Engineer: The target is an alpha/beta fold hydrolase from Eubacteriales, and the binder is a 66-residue minibinder.

Target sequence: MTPIQNKVFKSLEGKERILSFYNQILSQFPAMQRYVDTIYGKTFVLECGLPENPPLLLLHGSCSNNAFWATEIFALSKAYHVFAIDIIGEAGNSEENRYDPAADEYALWLKEVLDKLQIRRIIIMGNSFGAWMALKFSTAFPEYVAKLILISPSGITPIRPEFISKSEEYVSRDKNKSETFDDSIIGESDIPQKAKDFIMLIVQNFIPMTDALPVFADSQLQRLTMPVLLIAGENDVTIDAHETARRLAALAPMAETHILQGCGHILTNVLDIAVPFLEKEGLK

Starting binder: MTEKQKRVEKIMEDNKEEYEKFADDEAELYKKKYKELGKEMTEQEKKNLKAFFLLFFEFAIAQALP

The predicted pose of the binder on its target:
């Protein structure tokens, strides 16, 4: 199990800044913190909610960690036994190991985590890259998945063509202007402001994953036999929401799809849609 | 830095104005929805969100490369 990359922070100092701030945020969460050792790397898990409630897994997006689930963890833990995992190789407390997305390691990693938590059937909710991870697992091990919630998912369609600029087309525009990223860092005293500062620590110190994520094949998506919810923003610059919904509906016809007007890639208030979906059907 | 990372950074640099416009557009969409929930974003919050989108775009560009 050799990772293809094992350095995801730009420096040790940057790693310490991100994780120190992250752990301060986590100290406010009503969740137990634990580690699960896997052959792919140590995996950090937040756990909350009553153990007798149905288990639910949260998978965060790229360039992020479980802090981005703060609202959802609190709300969902009232009715679910919530597990939120820092994805290996991302900006959290899990191992800095990245694997080839086209190979099996990510699916096997999640299976090992769930097996060691003694979970054989679980609801999975994933956002962006986390939705790709949820698809990677659910298409490999559909028997583990009670329901699947995909928020702005990668992997159902290719990246929108208009997002990828062509050299010749772009060169016809004026490129003599100089623009720099605003990298201001603000210290702050409360949780909402601390969350704002955290984003900038990630921007300045984290190395985004650059390995290509496969678009799942028809035969893979057809393995999704569980209830599926898709939530996507109509104006998402990277993901074609309408084509994503069309393809998913063709290959997993039970899927419930919601394309949100006036929304881009990052969605707010997704629980207004996800909670009613989760409450449908008494079967898990 | 890997060869793929160098390719992504070159694409970002060669098309900087366009990706900054995409990030601006995404941040504005989020700000409008945030306001509909009765919440107000500061200018600094919008700048931070734009910066996050540009970081996310490194990831997204990589998805389109072989």
């Amino acid at each position: 199990m050799t990772p293809i990359q094992n350095k995801v922070f730009k420096s040790l100092e940057g790693k310490e800044r991100i994780l120190s701030f992250y752990n301060q945020i986590l100290s406010q969460f009503p969740a137990m913190q634990r580690y699960v050792d896997t052959i792919y790397g140590k995996t950090f898990v937040l756990e909350c909610g009553l153990p007798e409630n149905p288990p639910l897994l949260l998978l965060h997006g790229s360039c992020s960690n479980n802090a981005f689930w703060a609202t959802e963890i609190f709300a969902l833990s009232k009715a679910y036994h919530v597990f939120a995992i820092d994805i290996i190789g991302e900006a959290g407390n899990s191992e800095e190991n990245r694997y080839d997305p086209a190979a099996d390691e990510y699916a096997l990693w999640l299976k090992e985590v769930l097996d060691k938590l003694q979970i054989r059937r679980i609801i999975i909710m994933g956002n962006s890259f986390g939705a790709w991870m949820a698809l990677k697992f659910s298409t490999a091990f559909p028997e583990y998945v009670a329901k699947l919630i995909l928020i702005s998912p990668s992997g159902i369609t290719p990246i929108r063509p208009e997002f990828i600029s062509k050299s010749e087309e772009y060169v016809s525009r004026d490129k003599n202007k100089s623009e720099t990223f605003d990298d201001s860092i603000i210290g702050e005293s409360d949780i909402p402001q601390k969350a704002k500062d955290f984003i900038m620590l990630i921007v300045q110190n984290f190395i985004p994953m650059t390995d290509a994520l496969p678009v799942f094949a028809d035969s893979q998506l057809q393995r999704l036999t569980m209830p599926v919810l898709l939530i996507a923003g109509e104006n998402d610059v990277t993901i074609d929401a309408h084509e994503t919904a069309r393809r998913l509906a063709a290959l997993a016809p039970m899927a419930e799809t919601h394309i949100l007007q006036g929304c881009g890639h990052i969605l707010t208030n997704v629980l207004d849609i996800a909670v009613p979906f989760l409450e449908k059907e008494g079967l898990k | 830095m890997t060869e793929k990372q160098k390719r992504v950074e070159k694409i970002m640099e060669d098309n900087k104005e366009e990706y900054e416009k995409f990030a601006d557009d995404e941040a504005e969409l989020y700000k409008k929805k945030y306001k509909e929930l009765g919440k107000e974003m500061t200018e600094q919050e919008k700048k931070n969100l734009k910066a996050f989108f540009l970081l996310f775009f490194e990831f997204a560009i990589a998805q389109a490369l072989p």

Where do they meet?

Analyst: The structures and binding effects described here are all computed, not measured. The binder's two helices cover a largely hydrophobic site that includes target F163, I199 and V203, alongside target loops around S62, T210, V237 and H265. Each candidate is built on the best design so far, the template.

Engineer: Should M41L/Q63R go into the affinity-maturation round?

Analyst: Yes; predicted binding improves greatly, and this becomes the template. In helix 2, binder Q63 lies against target I159 and L213, whereas the longer arginine hydrogen-bonds to target S62 and the M209 backbone. Binder loop position 41 makes no lasting contact either way. The pose also moves, and neither replacement is isolated.

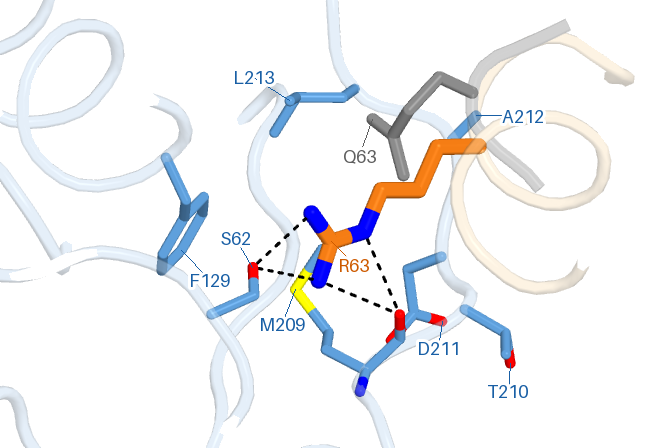
Q63R, with the old side chain gray, the new one orange, and target residues including S62, M209 and L213 blue. Here and below, any dashes link polar atoms that lie close in one sampled model; only those that persist from model to model count as bonds in the text.

Engineer: Is binding preserved in E18K/A60S/R63Q?

Analyst: No, it's predicted to fall. Binder K18 gains hydrogen bonds to the target backbone at E162 and F163, and binder S60 meets target F163. However, Q63 trades arginine's bonds to target S62 and M209 for one to S154, which may outweigh those gains in this shifted pose.

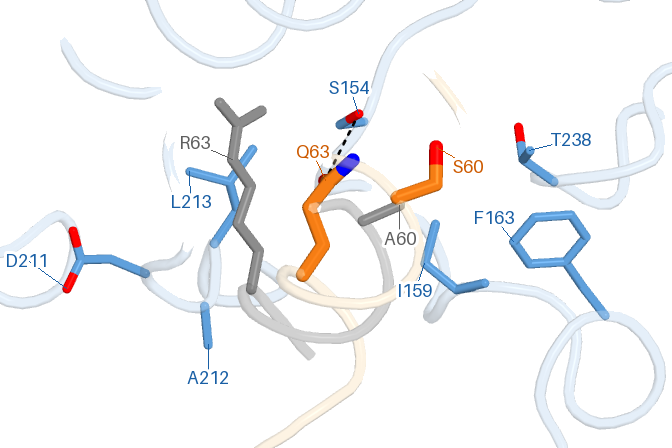
R63Q and A60S near target S154, I159, F163 and L213.

Engineer: Does E18K/F22L/A60S outperform the template?

Analyst: Yes, it's predicted to, and all three carry forward. In helix 1, E18 has no stable partner, while K18 hydrogen-bonds to the target backbone at E162, F163 and S165; lysine suits exposed carbonyls. Binder L22 keeps target F163 and exchanges V237 for Y170 as the pose adjusts. S60, like alanine, only grazes target I159. The preceding candidate also has K18, so lysine alone guarantees nothing.

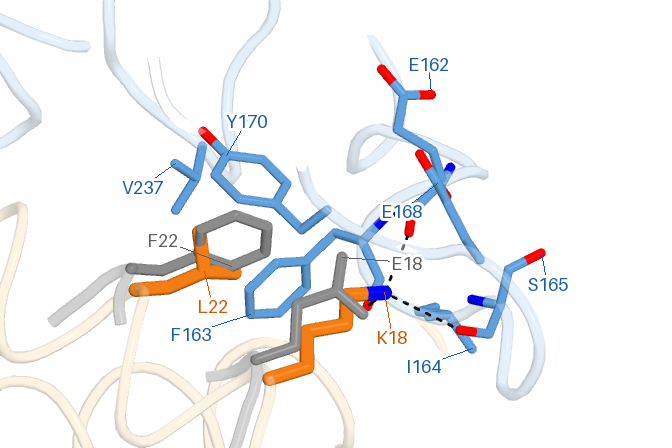
E18K and F22L near target E162, F163, S165 and Y170.

Engineer: Would ordering Q5E/R63Q give me a better binder?

Analyst: No, a worse one, by prediction. Binder E5 picks up target T210, but Q63 again gives up the bonds to target S62 and M209. A salt bridge from binder D25 to target K175 also disappears, so the cost may be spread across both helices.

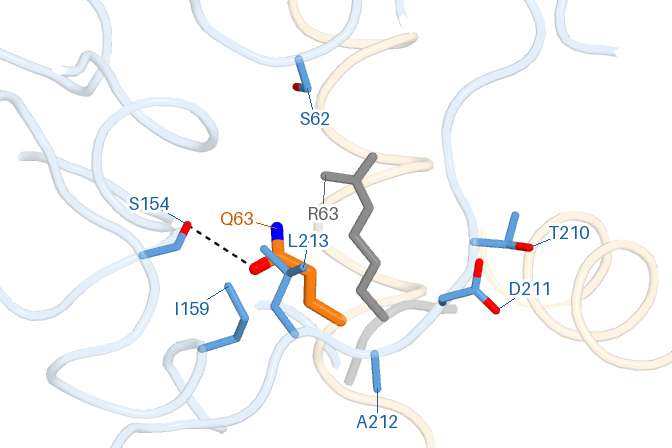
R63Q near target S62, S154, I159 and L213.

Engineer: Tell me whether Y19L/F56V/F59Y affects binding.

Analyst: It seems to: modelled binding weakens sharply. Binder L19 lacks the hydroxyl for tyrosine's bond to the target F163 backbone. The small V56 loses target H265 and scarcely reaches T238, while binder Y59 keeps phenylalanine's neighbours. The first two replacements look the likelier causes.

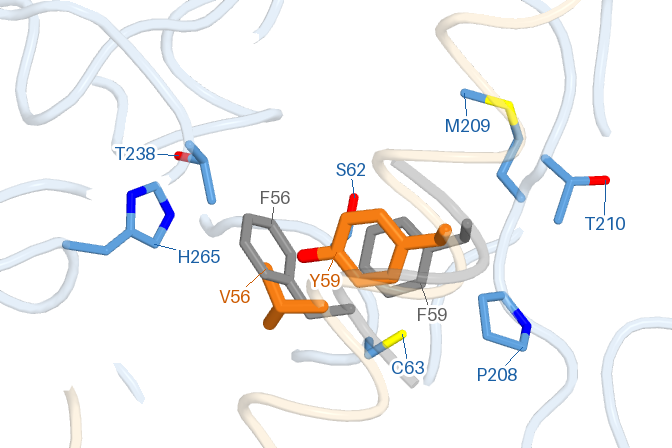
F59Y and F56V near target S62, C63, P208, T238 and H265.

Engineer: Suppose someone swaps in A51G/R63Q. Is that an upgrade?

Analyst: No, a predicted downgrade. Binder A51 rests on target M200; glycine loses that contact and generally makes helices less stable. Q63 finds backbone hydrogen bonds at target D211 and L213 but drops those to S62 and M209. Either replacement could contribute.

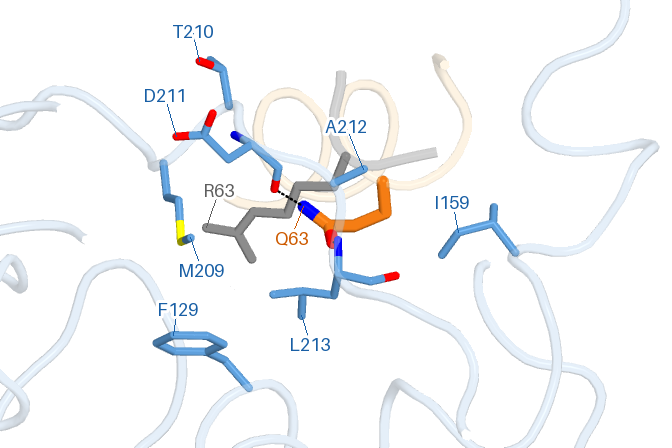
R63Q near target I159, M209, D211 and L213.

Engineer: Does E58K/A62G belong in the maturation round?

Analyst: No; it's expected to undermine binding. Binder position 58 has no persistent contact with either charge. Removing the methyl of binder A62 loosens its packing against target T210, although that small change may not explain the whole result.

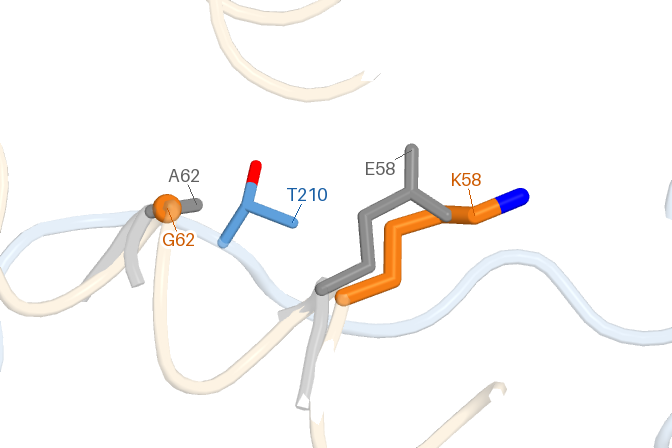
A62G and E58K with target T210.

Engineer: Does binding hold up in K18E/L29Y/E43D?

Analyst: No, predicted binding drops steeply, and no reliable pose emerges. In the template, binder K18 bonds to the target backbone around F163, L29 touches target N235, and binder E43 is free. Glutamate cannot donate lysine's hydrogen bonds, which is one plausible cause.

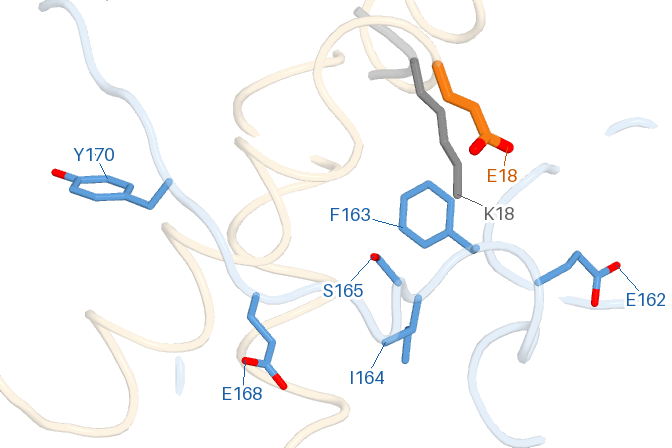
K18E near target E162, F163, S165 and Y170.

Engineer: Does E28T/E45F beat the template?

Analyst: No, it's predicted to underperform badly, with its placement uncertain. Neither binder glutamate consistently touches the target in the template, so the contacts don't explain this.

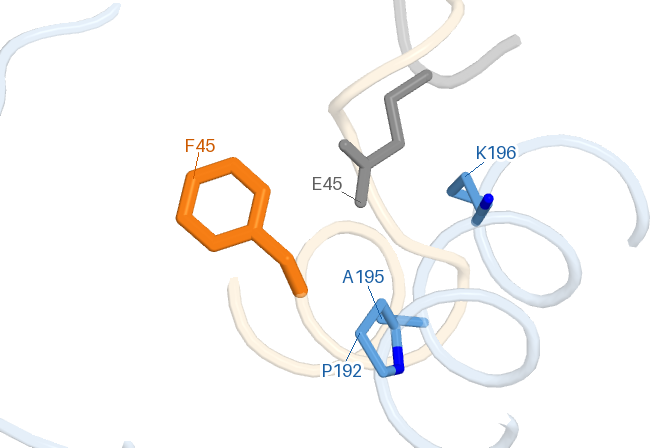
E45F, overlaid on the template's pose, near target P192, A195 and K196.

Engineer: Would I get a better binder by ordering K21R/K31Y/E45R?

Analyst: No, a much worse one in the predictions. Binder K21 sits near the like-charged target K175, whereas R21 pairs with target E168. Binder R45 gains a salt bridge to target E188, and position 31 stays out of contact. But the pose moves, separating binder E26 from target G264 and binder L29 from target N235. New salt bridges apparently need not compensate for packing lost elsewhere.

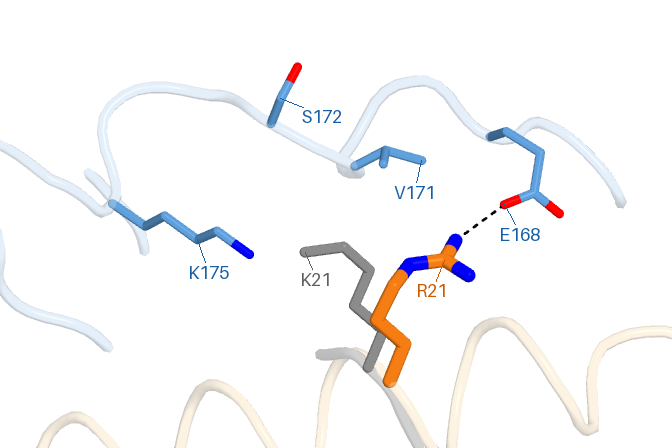
K21R near target E168 and K175.

Engineer: Tell me whether F56S/R63M changes binding.

Analyst: Computed binding weakens greatly, leaving no trustworthy pose. Serine is probably too small to replace binder F56 against target T238 and H265, and methionine cannot reproduce arginine's side-chain hydrogen bonds. Their effects can't be separated.

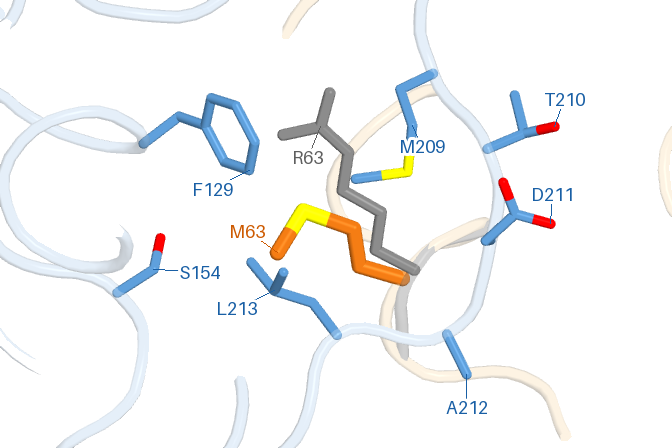
R63M, overlaid on the template's pose, near target F129, M209 and L213.

Engineer: Would swapping in L22I/E26K/F56N be an upgrade?

Analyst: No, a large predicted downgrade, without a dependable pose. Binder E26 lies near the acidic target D236, so lysine might look attractive, but E26 also bonds to the target H265 backbone. Meanwhile, F56N removes the ring beside that histidine, and L22I changes the branching next to target F163. Any of these could matter.

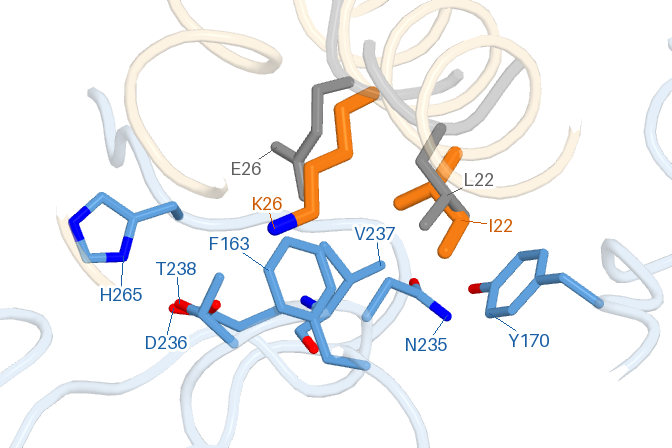
E26K and L22I, overlaid on the template's pose, near target F163, D236 and H265.

Engineer: Should D14N/A62G/R63Q go into maturation?

Analyst: Yes; it's predicted to boost binding and becomes the template. Binder position 14 moves from target K166 to Y170. G62 only brushes target T210, and Q63 hydrogen-bonds to target S154 while retaining the backbone bond to L213. The pose shifts, bringing binder K4 onto target T210 and binder Q5 onto target I207. A62G and R63Q both appear in losing candidates, so their value seems to depend on context; D14N is never tested alone.

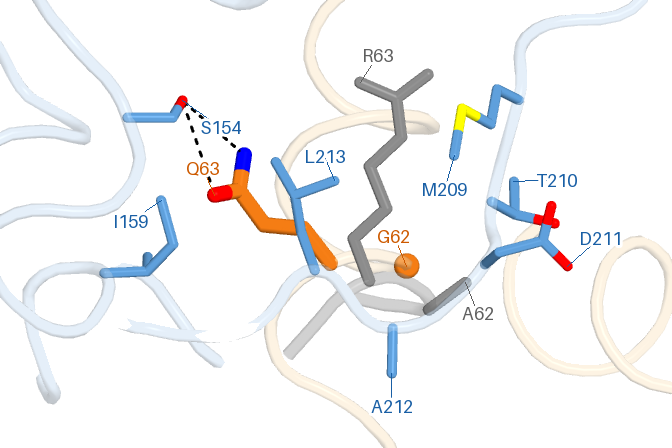
R63Q and A62G near target S154, I159, T210 and L213.

Engineer: Is binding preserved with I11V/K33R/F52D?

Analyst: No, it's greatly reduced in the model. Binder F52 nestles among target C63, F68, I199 and I266; aspartate keeps only I199 and puts a charge in hydrophobic surroundings, probably at a high cost. Binder V11 also loses target E168, and R33 loses lysine's bond to the target Q261 backbone.

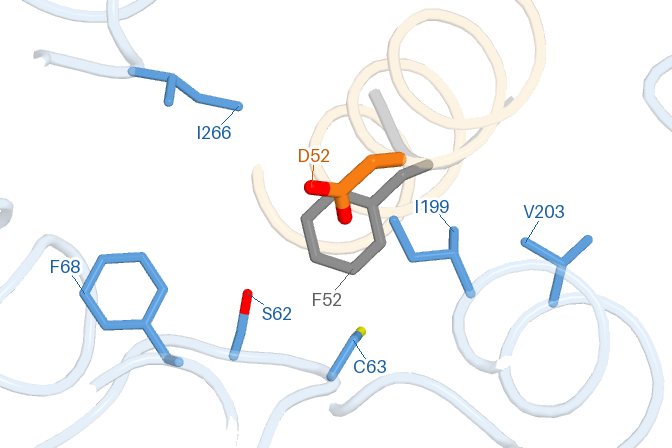
F52D near target C63, F68, I199 and I266.

Engineer: Does N14E/K18E/E26F outperform the template?

Analyst: No, it's predicted to fall far short and cannot be placed reliably. It alters the binder's contact with target Y170 and removes two hydrogen-bonding side chains: K18, facing target E162, F163 and S165, and E26, facing target V237 and H265. The new glutamates may also repel target E162 and E168.

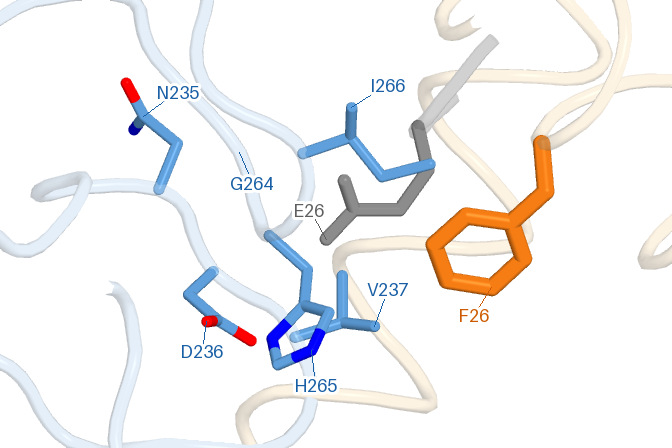
E26F, overlaid on the template's pose, near target D236, V237 and H265.

Engineer: Would ordering E17L/L55E improve on what I have?

Analyst: No, expect a far worse binder. Position 17 stays off the target. Binder L55 fits among target C63, I202, V203 and P208; glutamate keeps all but I202, yet burying a carboxylate there likely carries a heavy desolvation penalty.

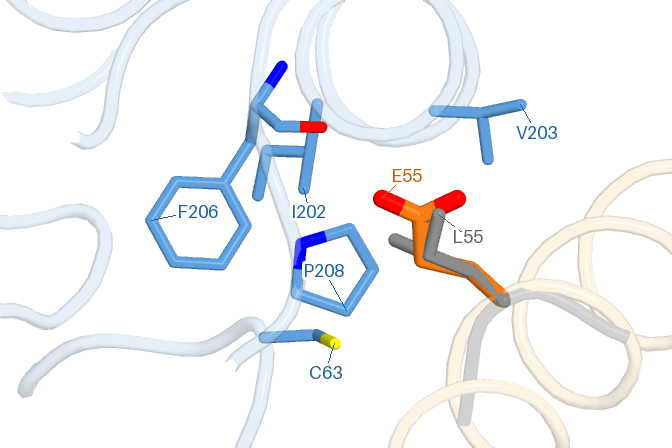
L55E near target C63, I202, V203 and P208.

Engineer: Which design is best overall?

Analyst: The one carrying D14N/E18K/F22L/M41L/A60S/A62G, with position 63 back to glutamine. It is predicted to bind far better than the start, with a confidently modelled interface.

Final sequence: MTEKQKRVEKIMENNKEKYEKLADDEAELYKKKYKELGKELTEQEKKNLKAFFLLFFEFSIGQALP

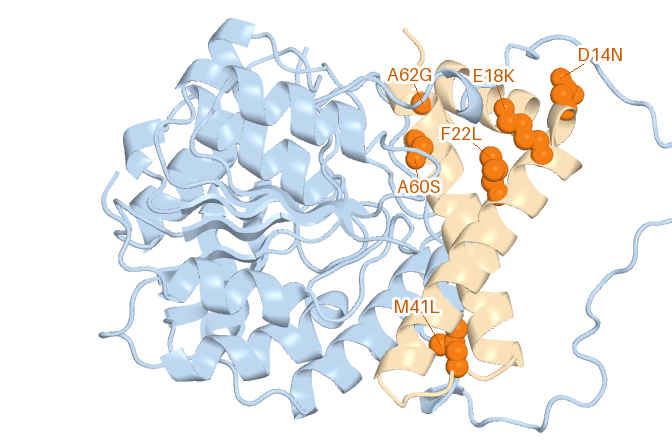
The final complex, with the target pale blue, the binder pale orange, and side chains that differ from the start as orange spheres.

Engineer: What does this target want from a binder?

Analyst: The predictions favor a hydrophobic face on binder helix 2: aromatic F52 against target F68 and I199, aliphatic L55 against target I202 and V203, F56 against target H265, and F59 against target F129. On helix 1, they favor side chains that hydrogen-bond to the target's loop backbones, namely K18, Y19, E26 and K33, with a hydrophobic residue at 22 beside target F163. Binder position 63 suits a long polar side chain, arginine or glutamine depending on the accompanying replacements.

Because replacements come in groups, these preferences are inferences. The predictions argue against acids at binder positions 18, 52 and 55, shrinking F56, replacing E26 with lysine or phenylalanine, and adding peripheral salt bridges at the expense of existing packing.